Side-chain changes in a minibinder against a RusA-like endodeoxyribonuclease

The target was a RusA-like crossover junction endodeoxyribonuclease, or possibly one domain of it, from an unclassified member of the Caudoviricetes.

Target sequence: MSDYTFELPIYGMIKQTKSNRNAAMTFNWCRAAKCWTYDEAKKKFKKHMEPQIKQFDPIDLKIRIKYVYYAKRKGTDLDNFVSVVKKFFQDSLSEHGFIPDDNTSYIIKSSEEYGGIDRDNPRVMAYITIVE

Starting minibinder sequence: SEEDEKALNKLIKIVTRIIKKYADEDFTEKEVEKLINKVTKFIKVAFKNEKGKKILKAILKDYEEQEGGEEAEEDFMTDIFMLYLLMKANQ

The predicted pose of the binder on its target:
């Protein structure tokens, strides 16, 4: 049982909506790719996470985070992308003010596991437990 | 190697085709060419890295195993972009 649960996008820096999915996703990807930079991707991820994070009051407590990866397909050698999502998420937690910092003083442990394939909703689930 | 050169050429060809296919009226011809060159340059750099090459080959194999279509194209380009983020995060 976790104290907080977040749904992290793998493909979701371009996820605005699910309507017109194939055309809209590729189209939004082309627009996002116009700015192809690490900083822009991080900024879009942070904006995506804002509603999920801001629904909770800030805490000044140590946490553990368990990440569960749900792959779109095979996931062969592509599970390395979880590390990017993890870095963006932990930075977002700090930057939106949920925790004071995203260093080992506050995020004392993290773990990752493979959740299987979910073709309709590939994602990384983050389960946060307050440690003390 | 000859197999590696073939894979690299396929990746570049697929990227070029997809970007041109889905660029809309907000993209000028110059912007489309610039984007293709940026992604192509990244693919070439990533292909020189042992881990990057392995991932790019997996991306290509996964794309070739699908019957094409918009979903396969979206997956391909998103996987390339995620590799870009991964390599940037590790610099």
């Amino acid at each position: 049982m976790s104290d907080y649960t977040f749904e992290l996008p793998i493909y979701g820096m371009i996820k605005q909506t699910k309507s017109n999915r194939n055309a809209a996703m590729t189209f939004n990807w082309c627009r996002a790719a116009k700015c192809w930079t690490y900083d822009e991707a991080k900024k879009k991820f942070k904006k995506h996470m804002e509603p999920q994070i801001k629904q909770f009051d800030p805490i000044d407590l140590k946490i553990r985070i368990k990440y569960v990866y749900y792959a779109k397909r095979k996931g062969t050698d592509l599970d390395n992308f979880v590390s990017v999502v993890k870095k963006f998420f932990q930075d977002s937690l700090s930057e939106h003010g949920f925790i004071p910092d995203d260093n080992t003083s506050y995020i004392i442990k993290s773990s990752e596991e493979y959740g299987g394939i979910d073709r309709d909703n590939p994602r990384v689930m983050a389960y946060i437990t307050i440690v003390e | 190697s000859e197999e590696d050169e073939k894979a690299l050429n396929k990746l570049i060809k697929i990227v070029t085709r997809i970007i041109k296919k889905y660029a809309d009226e907000d993209f000028t011809e110059k912007e489309v060419e610039k984007l293709i060159n940026k992604v192509t340059k990244f693919i070439k750099v990533a292909f020189k890295n042992e881990k990057g090459k392995k991932i790019l080959k997996a991306i290509l194999k996964d794309y070739e195993e699908q019957e094409g279509g918009e979903e396969a194209e979206e997956d391909f380009m998103t996987d390339i972009f995620m590799l870009y983020l991964l390599m940037k995060a590790n610099q």

All structures and outcomes described here were predicted by computer, and none has been tested in the laboratory.

1. The first step changed Asp26 to Tyr in the loop after the binder's first helix, where the aspartate formed a salt bridge with the target's Arg31. The change was computed to be neutral, so the starting design remained the reference, the best design so far. The tyrosine only grazed the target's Thr26. Since the salt bridge disappeared at no apparent cost, it probably contributed little.

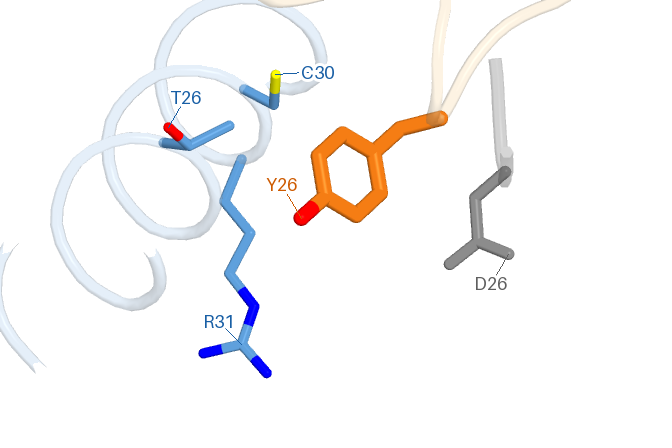
Asp26 to Tyr near the target's Thr26, Cys30 and Arg31, with the old side chain in gray, the new one in orange and the target's residues in blue. These views use one predicted model apiece and draw its polar contacts as dashes; the discussion ignores those that don't recur across predictions.

2. Glu65, in the binder's third helix, had no lasting contact with the target and was changed to Arg. The computed effect was negligible, and the reference stood. The arginine found no partner either, although the binder's Met82 picked up a contact with the target's Ile10. Charge seemed to matter little at a position that did not engage the target.

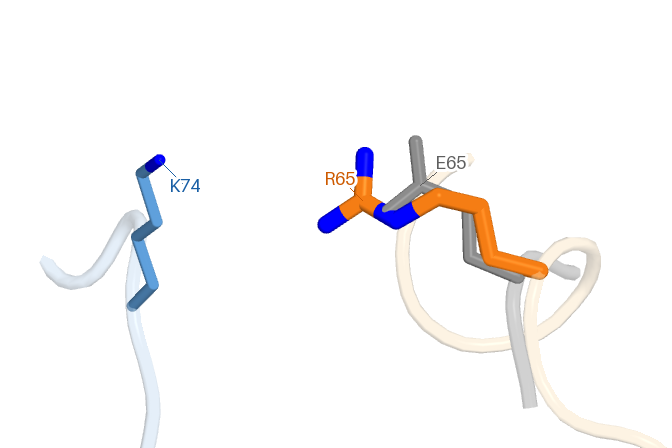
Glu65 to Arg, shown with the target's Lys74.

3. This step changed the binder's Asp26 to Glu, lengthening the acid that paired with the target's Arg31. It was computed to be neither favorable nor unfavorable and was not kept. The glutamate merely brushed the target's Arg31 and Lys34, so preserving the charge did not preserve the salt bridge. Elsewhere, the binder's Ile55 reached the target's Asn80, while its Leu83 and Leu86 came away from the target's Phe81.

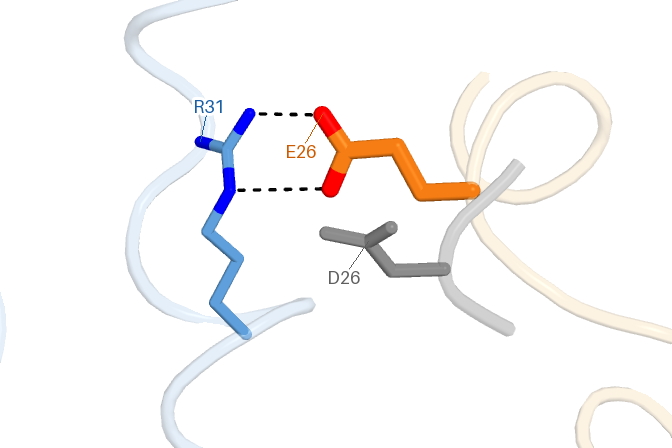
Asp26 to Glu, shown with the target's Arg31.

4. Asp62, in the binder's third helix, formed a salt bridge with Arg73 in a target loop and was changed to Lys. This was computed to be strongly unfavorable, and the reference was retained. The variant could not be placed on the target with confidence, so its contacts were unknown. A likely explanation was that the lysine both removed an attraction and brought a positive charge to a basic stretch of the target, formed by Lys72, Arg73 and Lys74.

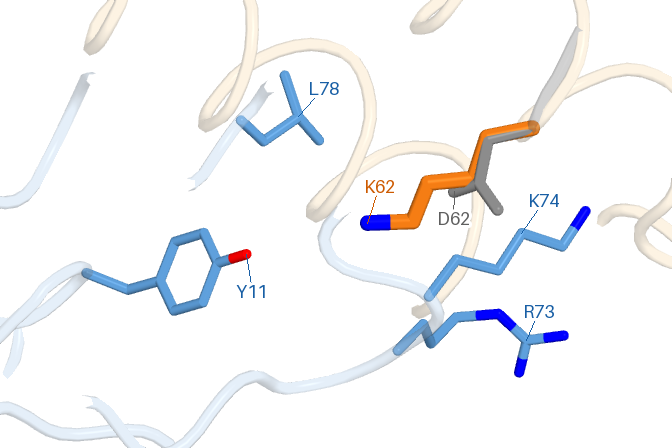
Asp62 to Lys, with the variant laid onto the earlier design's pose near the target's Tyr11, Arg73, Lys74 and Leu78.

5. Near the end of the binder's fourth helix, Ala89 rested against the target's Tyr38 and was changed to Met. The change was computed to be favorable, and the variant became the reference. The methionine kept Tyr38 and also reached Ser83, Val84 and Lys87 on a target helix. Its long, flexible, nonpolar side chain probably covered surface that a methyl group had left exposed. The binder's Ile55 also settled against the target's Asn80 and Phe81, while the binder's Leu86 lost touch with that phenylalanine.

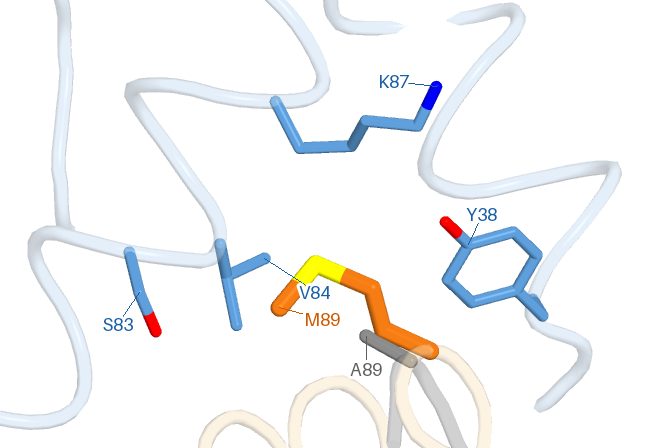
Ala89 to Met among the target's Tyr38, Ser83, Val84 and Lys87.

6. With Met89 in place, Glu70 was changed to Ala. It sat at the start of the binder's fourth helix and had no persistent partner on the target. The result was computed to be about level with the reference, which stayed. The alanine made no steady contact either, suggesting that the interface did not need this acid.

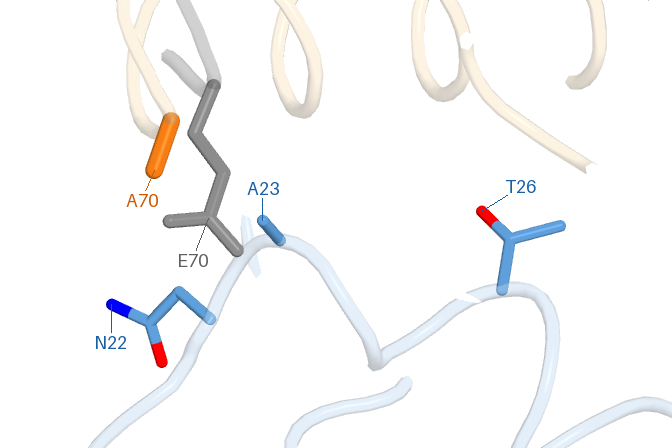
Glu70 to Ala, shown with the target's Asn22, Ala23 and Thr26.

7. Tyr84, also in the binder's fourth helix, lay against the target's Trp36 and Thr37 and was changed to Ser. The step was computed to make little difference, and the tyrosine was retained. The serine had no consistent contact with the target. The contacts did not explain why losing a whole ring was tolerated, though other binder residues around the tryptophan may have been sufficient.

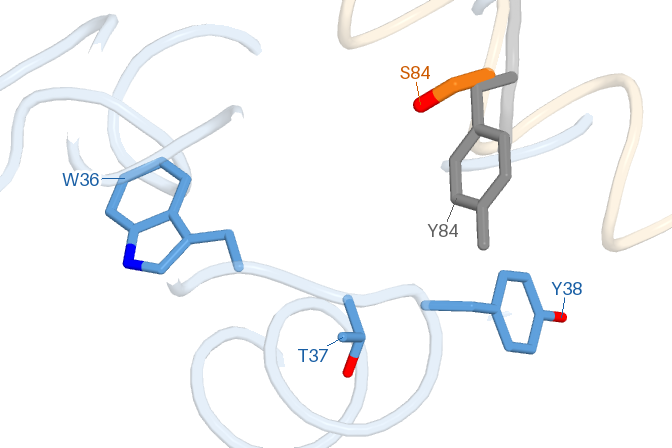
Tyr84 to Ser beside the target's Trp36, Thr37 and Tyr38.

8. The next step changed Met82 to Leu in the binder's fourth helix, where the methionine nestled against the target's Met13, Phe81 and Val84. It was computed to be unfavorable and was discarded. The leucine touched the target's Tyr11 and Phe81 but no longer Met13 or Val84. The binder's Ile55 also traded the target's Phe81 for Asp77, and the binder's Asp75 stopped packing against the target's Arg73. Both side chains were nonpolar, so shape was the likelier cause: the shorter, branched leucine apparently could not fill the same space.

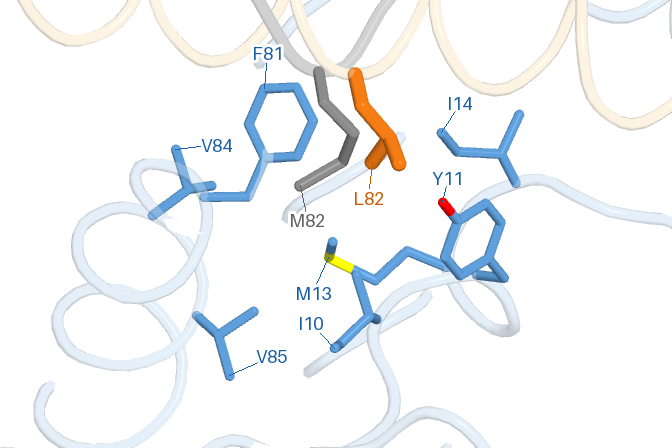
Met82 to Leu among target residues including Tyr11, Met13, Phe81 and Val84.

9. Val39, in the binder's second helix, leaned on the target's Trp36 and was changed to Ala. This was computed to be neutral, leaving the reference as it was. The alanine still touched the tryptophan, which suggested that the helix ran close enough for a methyl group to serve.

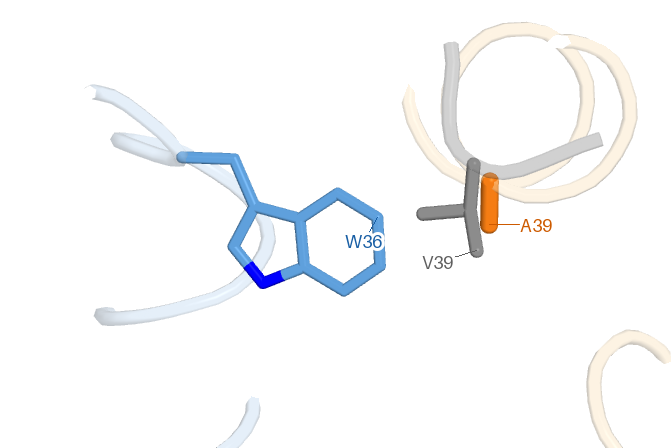
Val39 to Ala beside the target's Trp36.

10. One turn earlier in the same helix, the binder's Leu35 contacted the target's Ala33 and Lys34. Changing Leu35 to Tyr had no appreciable computed effect, and the leucine stayed. The tyrosine made only glancing contact with the target's Cys30, Ala33 and Lys34, while the binder's Lys54 gained packing against the target's Asp77. The larger side chain seemed to be accommodated without seating firmly.

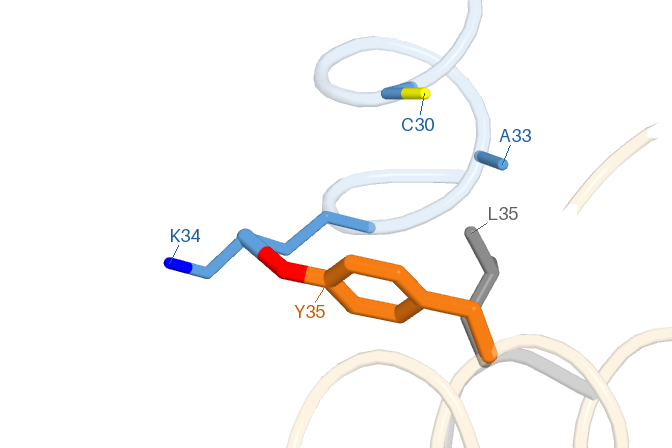
Leu35 to Tyr near the target's Cys30, Ala33 and Lys34.

11. Ala58, in the binder's third helix, lay just within reach of the target's Asp77 and was changed to Glu. The variant was computed to be roughly equal to the reference and was not adopted. The glutamate put a negative charge close to that aspartate, and the binder's Asp75 lost its packing against the target's Arg73. The contacts did not show why this went unpenalized; a flexible side chain with access to water may have softened the repulsion.

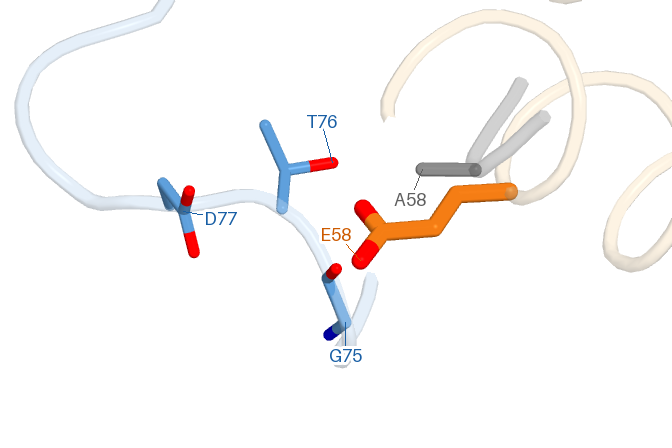
Ala58 to Glu near the target's Gly75, Thr76 and Asp77.

12. This step changed the binder's Leu35 to Phe, again replacing the side chain that met the target's Ala33 and Lys34. It was computed to be strongly favorable, making the design with Phe35 and Met89 the new reference. The ring packed against the target's Arg31, Ala32, Ala33 and Trp36. New contacts also appeared between the binder's Ile18 and the target's Phe27, and between the binder's Lys34 and the target's Ala33, while the binder's Lys51 formed a hydrogen bond with the target's Asn80. A flat, nonpolar ring probably fitted this stretch better than leucine did. Tyrosine had brought no such gain, perhaps because its hydroxyl lacked room or a partner in that position.

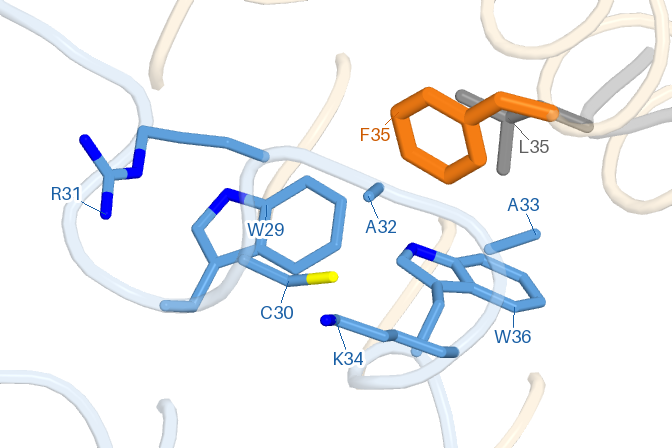
Leu35 to Phe among target residues including Arg31, Ala32, Ala33 and Trp36.

13. The change of Asp26 to Glu was repeated on the new reference, in which this binder loop residue had no stable contact with the target. Once more it was computed to be neutral and was left out. The glutamate was no more engaged than the aspartate, consistent with a position on the fringe of the interface.

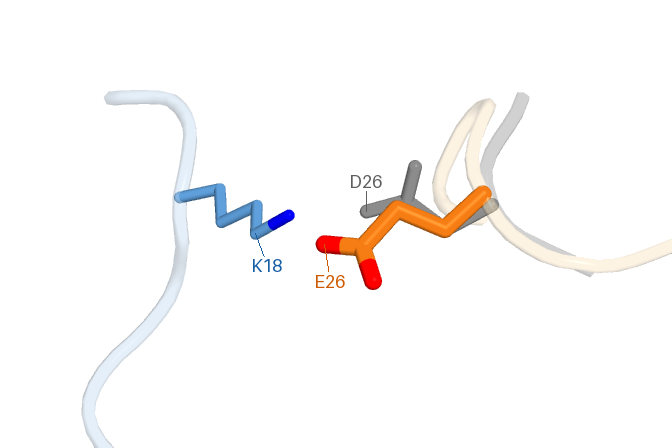
Asp26 to Glu, shown with the target's Lys18.

14. Tyr22, in the binder's first helix, packed against the target's Phe27 and was changed to Asn. Neither a gain nor a loss was computed, so the reference held. The ring contact gave way to a backbone hydrogen bond with the target's Arg31. The two interactions may have been of similar worth, or both may have been minor.

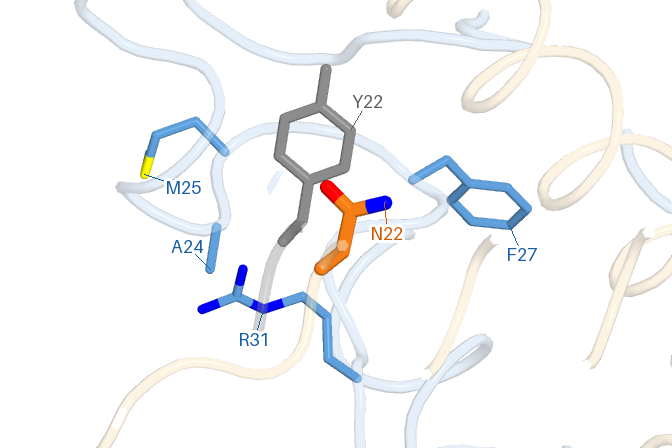
Tyr22 to Asn near the target's Ala24, Met25, Phe27 and Arg31.

15. Asp79, in the binder's fourth helix, made a hydrogen bond with the target's Tyr11 and a salt bridge with its Arg73. Changing Asp79 to His was computed to be favorable, and His79 joined Phe35 and Met89 in the reference. The histidine gave up the salt bridge but kept the hydrogen bond and packed against the target's Tyr11 and Phe81. A polar ring probably suited this aromatic patch because it could do both jobs. Nearby, the binder's Asp62 and Gln66 gained packing against the target's Leu78 and Arg73, respectively, and the binder's Glu71 formed a salt bridge with the target's Arg119. Arg73 still had the binder's Asp62 and Asp75 as acidic partners, which may have made Asp79 expendable.

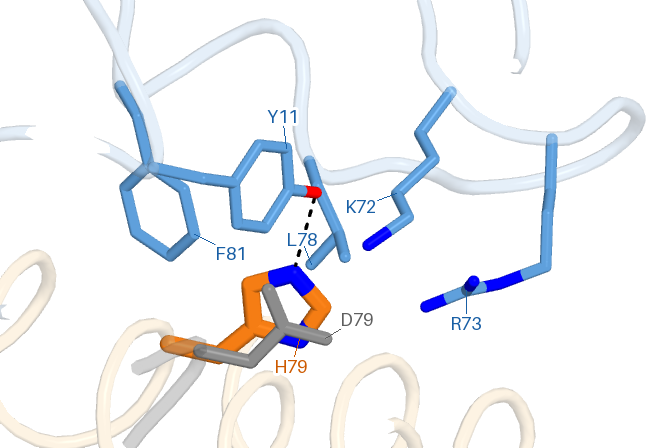
Asp79 to His among the target's Tyr11, Lys72, Arg73, Leu78 and Phe81.

16. In this reference the binder's Asp26 again paired with the target's Arg31, and the step changed Asp26 to Glu. The computed outcome was essentially unchanged, and the aspartate stayed. The glutamate held no steady contact, and the binder's Phe42 slipped off the target's Trp36. As before, this salt bridge appeared dispensable.

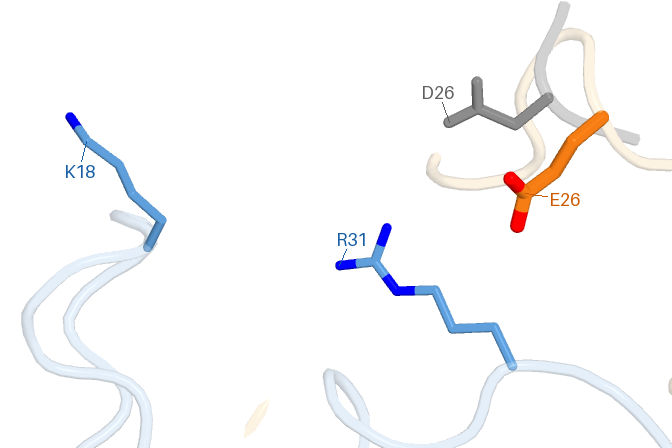
Asp26 to Glu, shown with the target's Lys18 and Arg31.

17. The binder's Val39, still against the target's Trp36 and now a turn away from Phe35, was changed to Tyr. The change was computed to be unfavorable and was dropped. The tyrosine only skimmed the target's Trp29 and Ala33. Meanwhile the binder's Phe35 lost the target's Arg31, Ala32 and Trp36 and shifted toward its Lys34. Given that alanine had been tolerated here, the likely problem was bulk that disturbed the neighboring ring's fit.

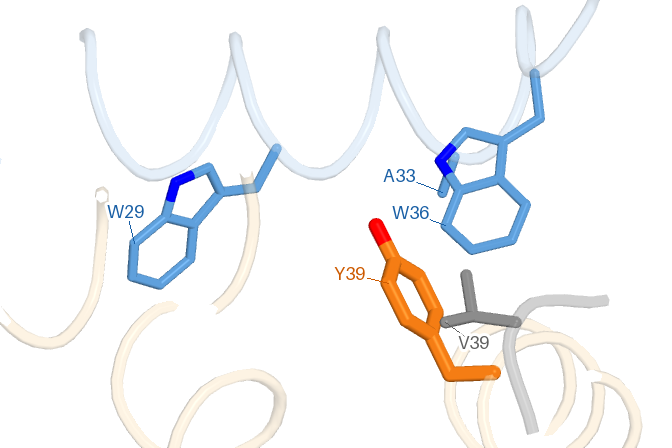
Val39 to Tyr near the target's Trp29, Ala33 and Trp36.

18. Leu85, in the binder's fourth helix, sat among the target's Tyr38, Ala41, Val84 and Phe88 and was changed to Gln. This was computed to be unfavorable, so the leucine was kept. The glutamine still touched Tyr38, Ala41 and Val84 but not Phe88, and the binder's Phe42 lost the target's Trp36. A polar amide probably paid for leaving water without gaining a hydrogen bond in this largely nonpolar pocket.

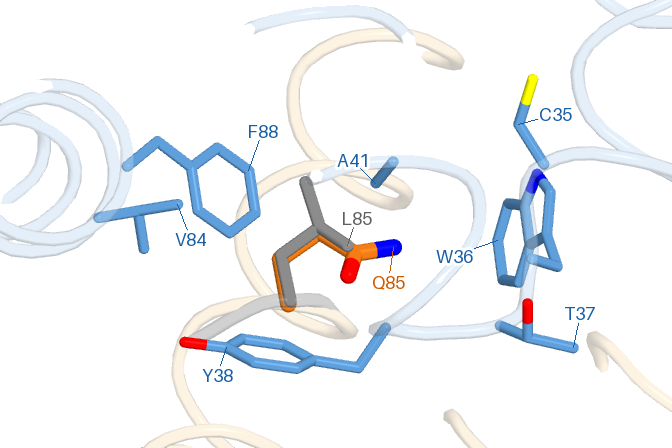
Leu85 to Gln among target residues including Tyr38, Ala41, Val84 and Phe88.

The best design overall came from step 15 and carried Leu35 to Phe, Asp79 to His and Ala89 to Met. Together these changes were computed to be strongly favorable relative to the start, and the interface was predicted with confidence.

Final minibinder sequence: SEEDEKALNKLIKIVTRIIKKYADEDFTEKEVEKFINKVTKFIKVAFKNEKGKKILKAILKDYEEQEGGEEAEEDFMTHIFMLYLLMKMNQ

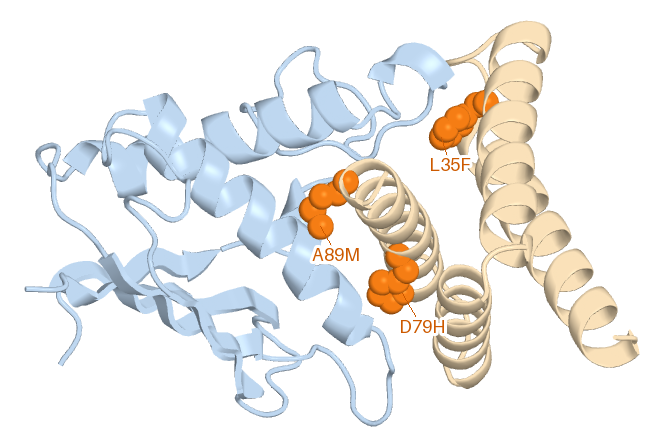
The whole final complex, with the target in pale blue, the binder in pale orange and the side chains that differ from the start as orange spheres.

The predictions favored a binder whose fourth helix covered the target's nonpolar surface around Tyr38, Phe81, Val84 and Phe88. On the binder, that meant methionine rather than leucine at 82, leucine rather than glutamine at 85, and methionine's long reach at 89. Histidine at 79 suited the target's Tyr11 and Phe81 by combining a hydrogen bond with ring packing. In the second helix, the predictions favored phenylalanine at 35, against the target's Arg31 to Ala33 and Trp36, with a small side chain beside it at 39.

The charge that appeared to matter most was the acid at binder position 62, facing the target's Arg73. The binder's Glu71 and Asp75 also paired with that basic region, but were never varied. Binder positions 22, 26, 58, 65, 70 and 84 tolerated the replacements tried without gaining from them. The predictions argued chiefly against a positive charge at 62, and also against a bulky ring at 39, a shorter branched side chain at 82 and a polar one at 85.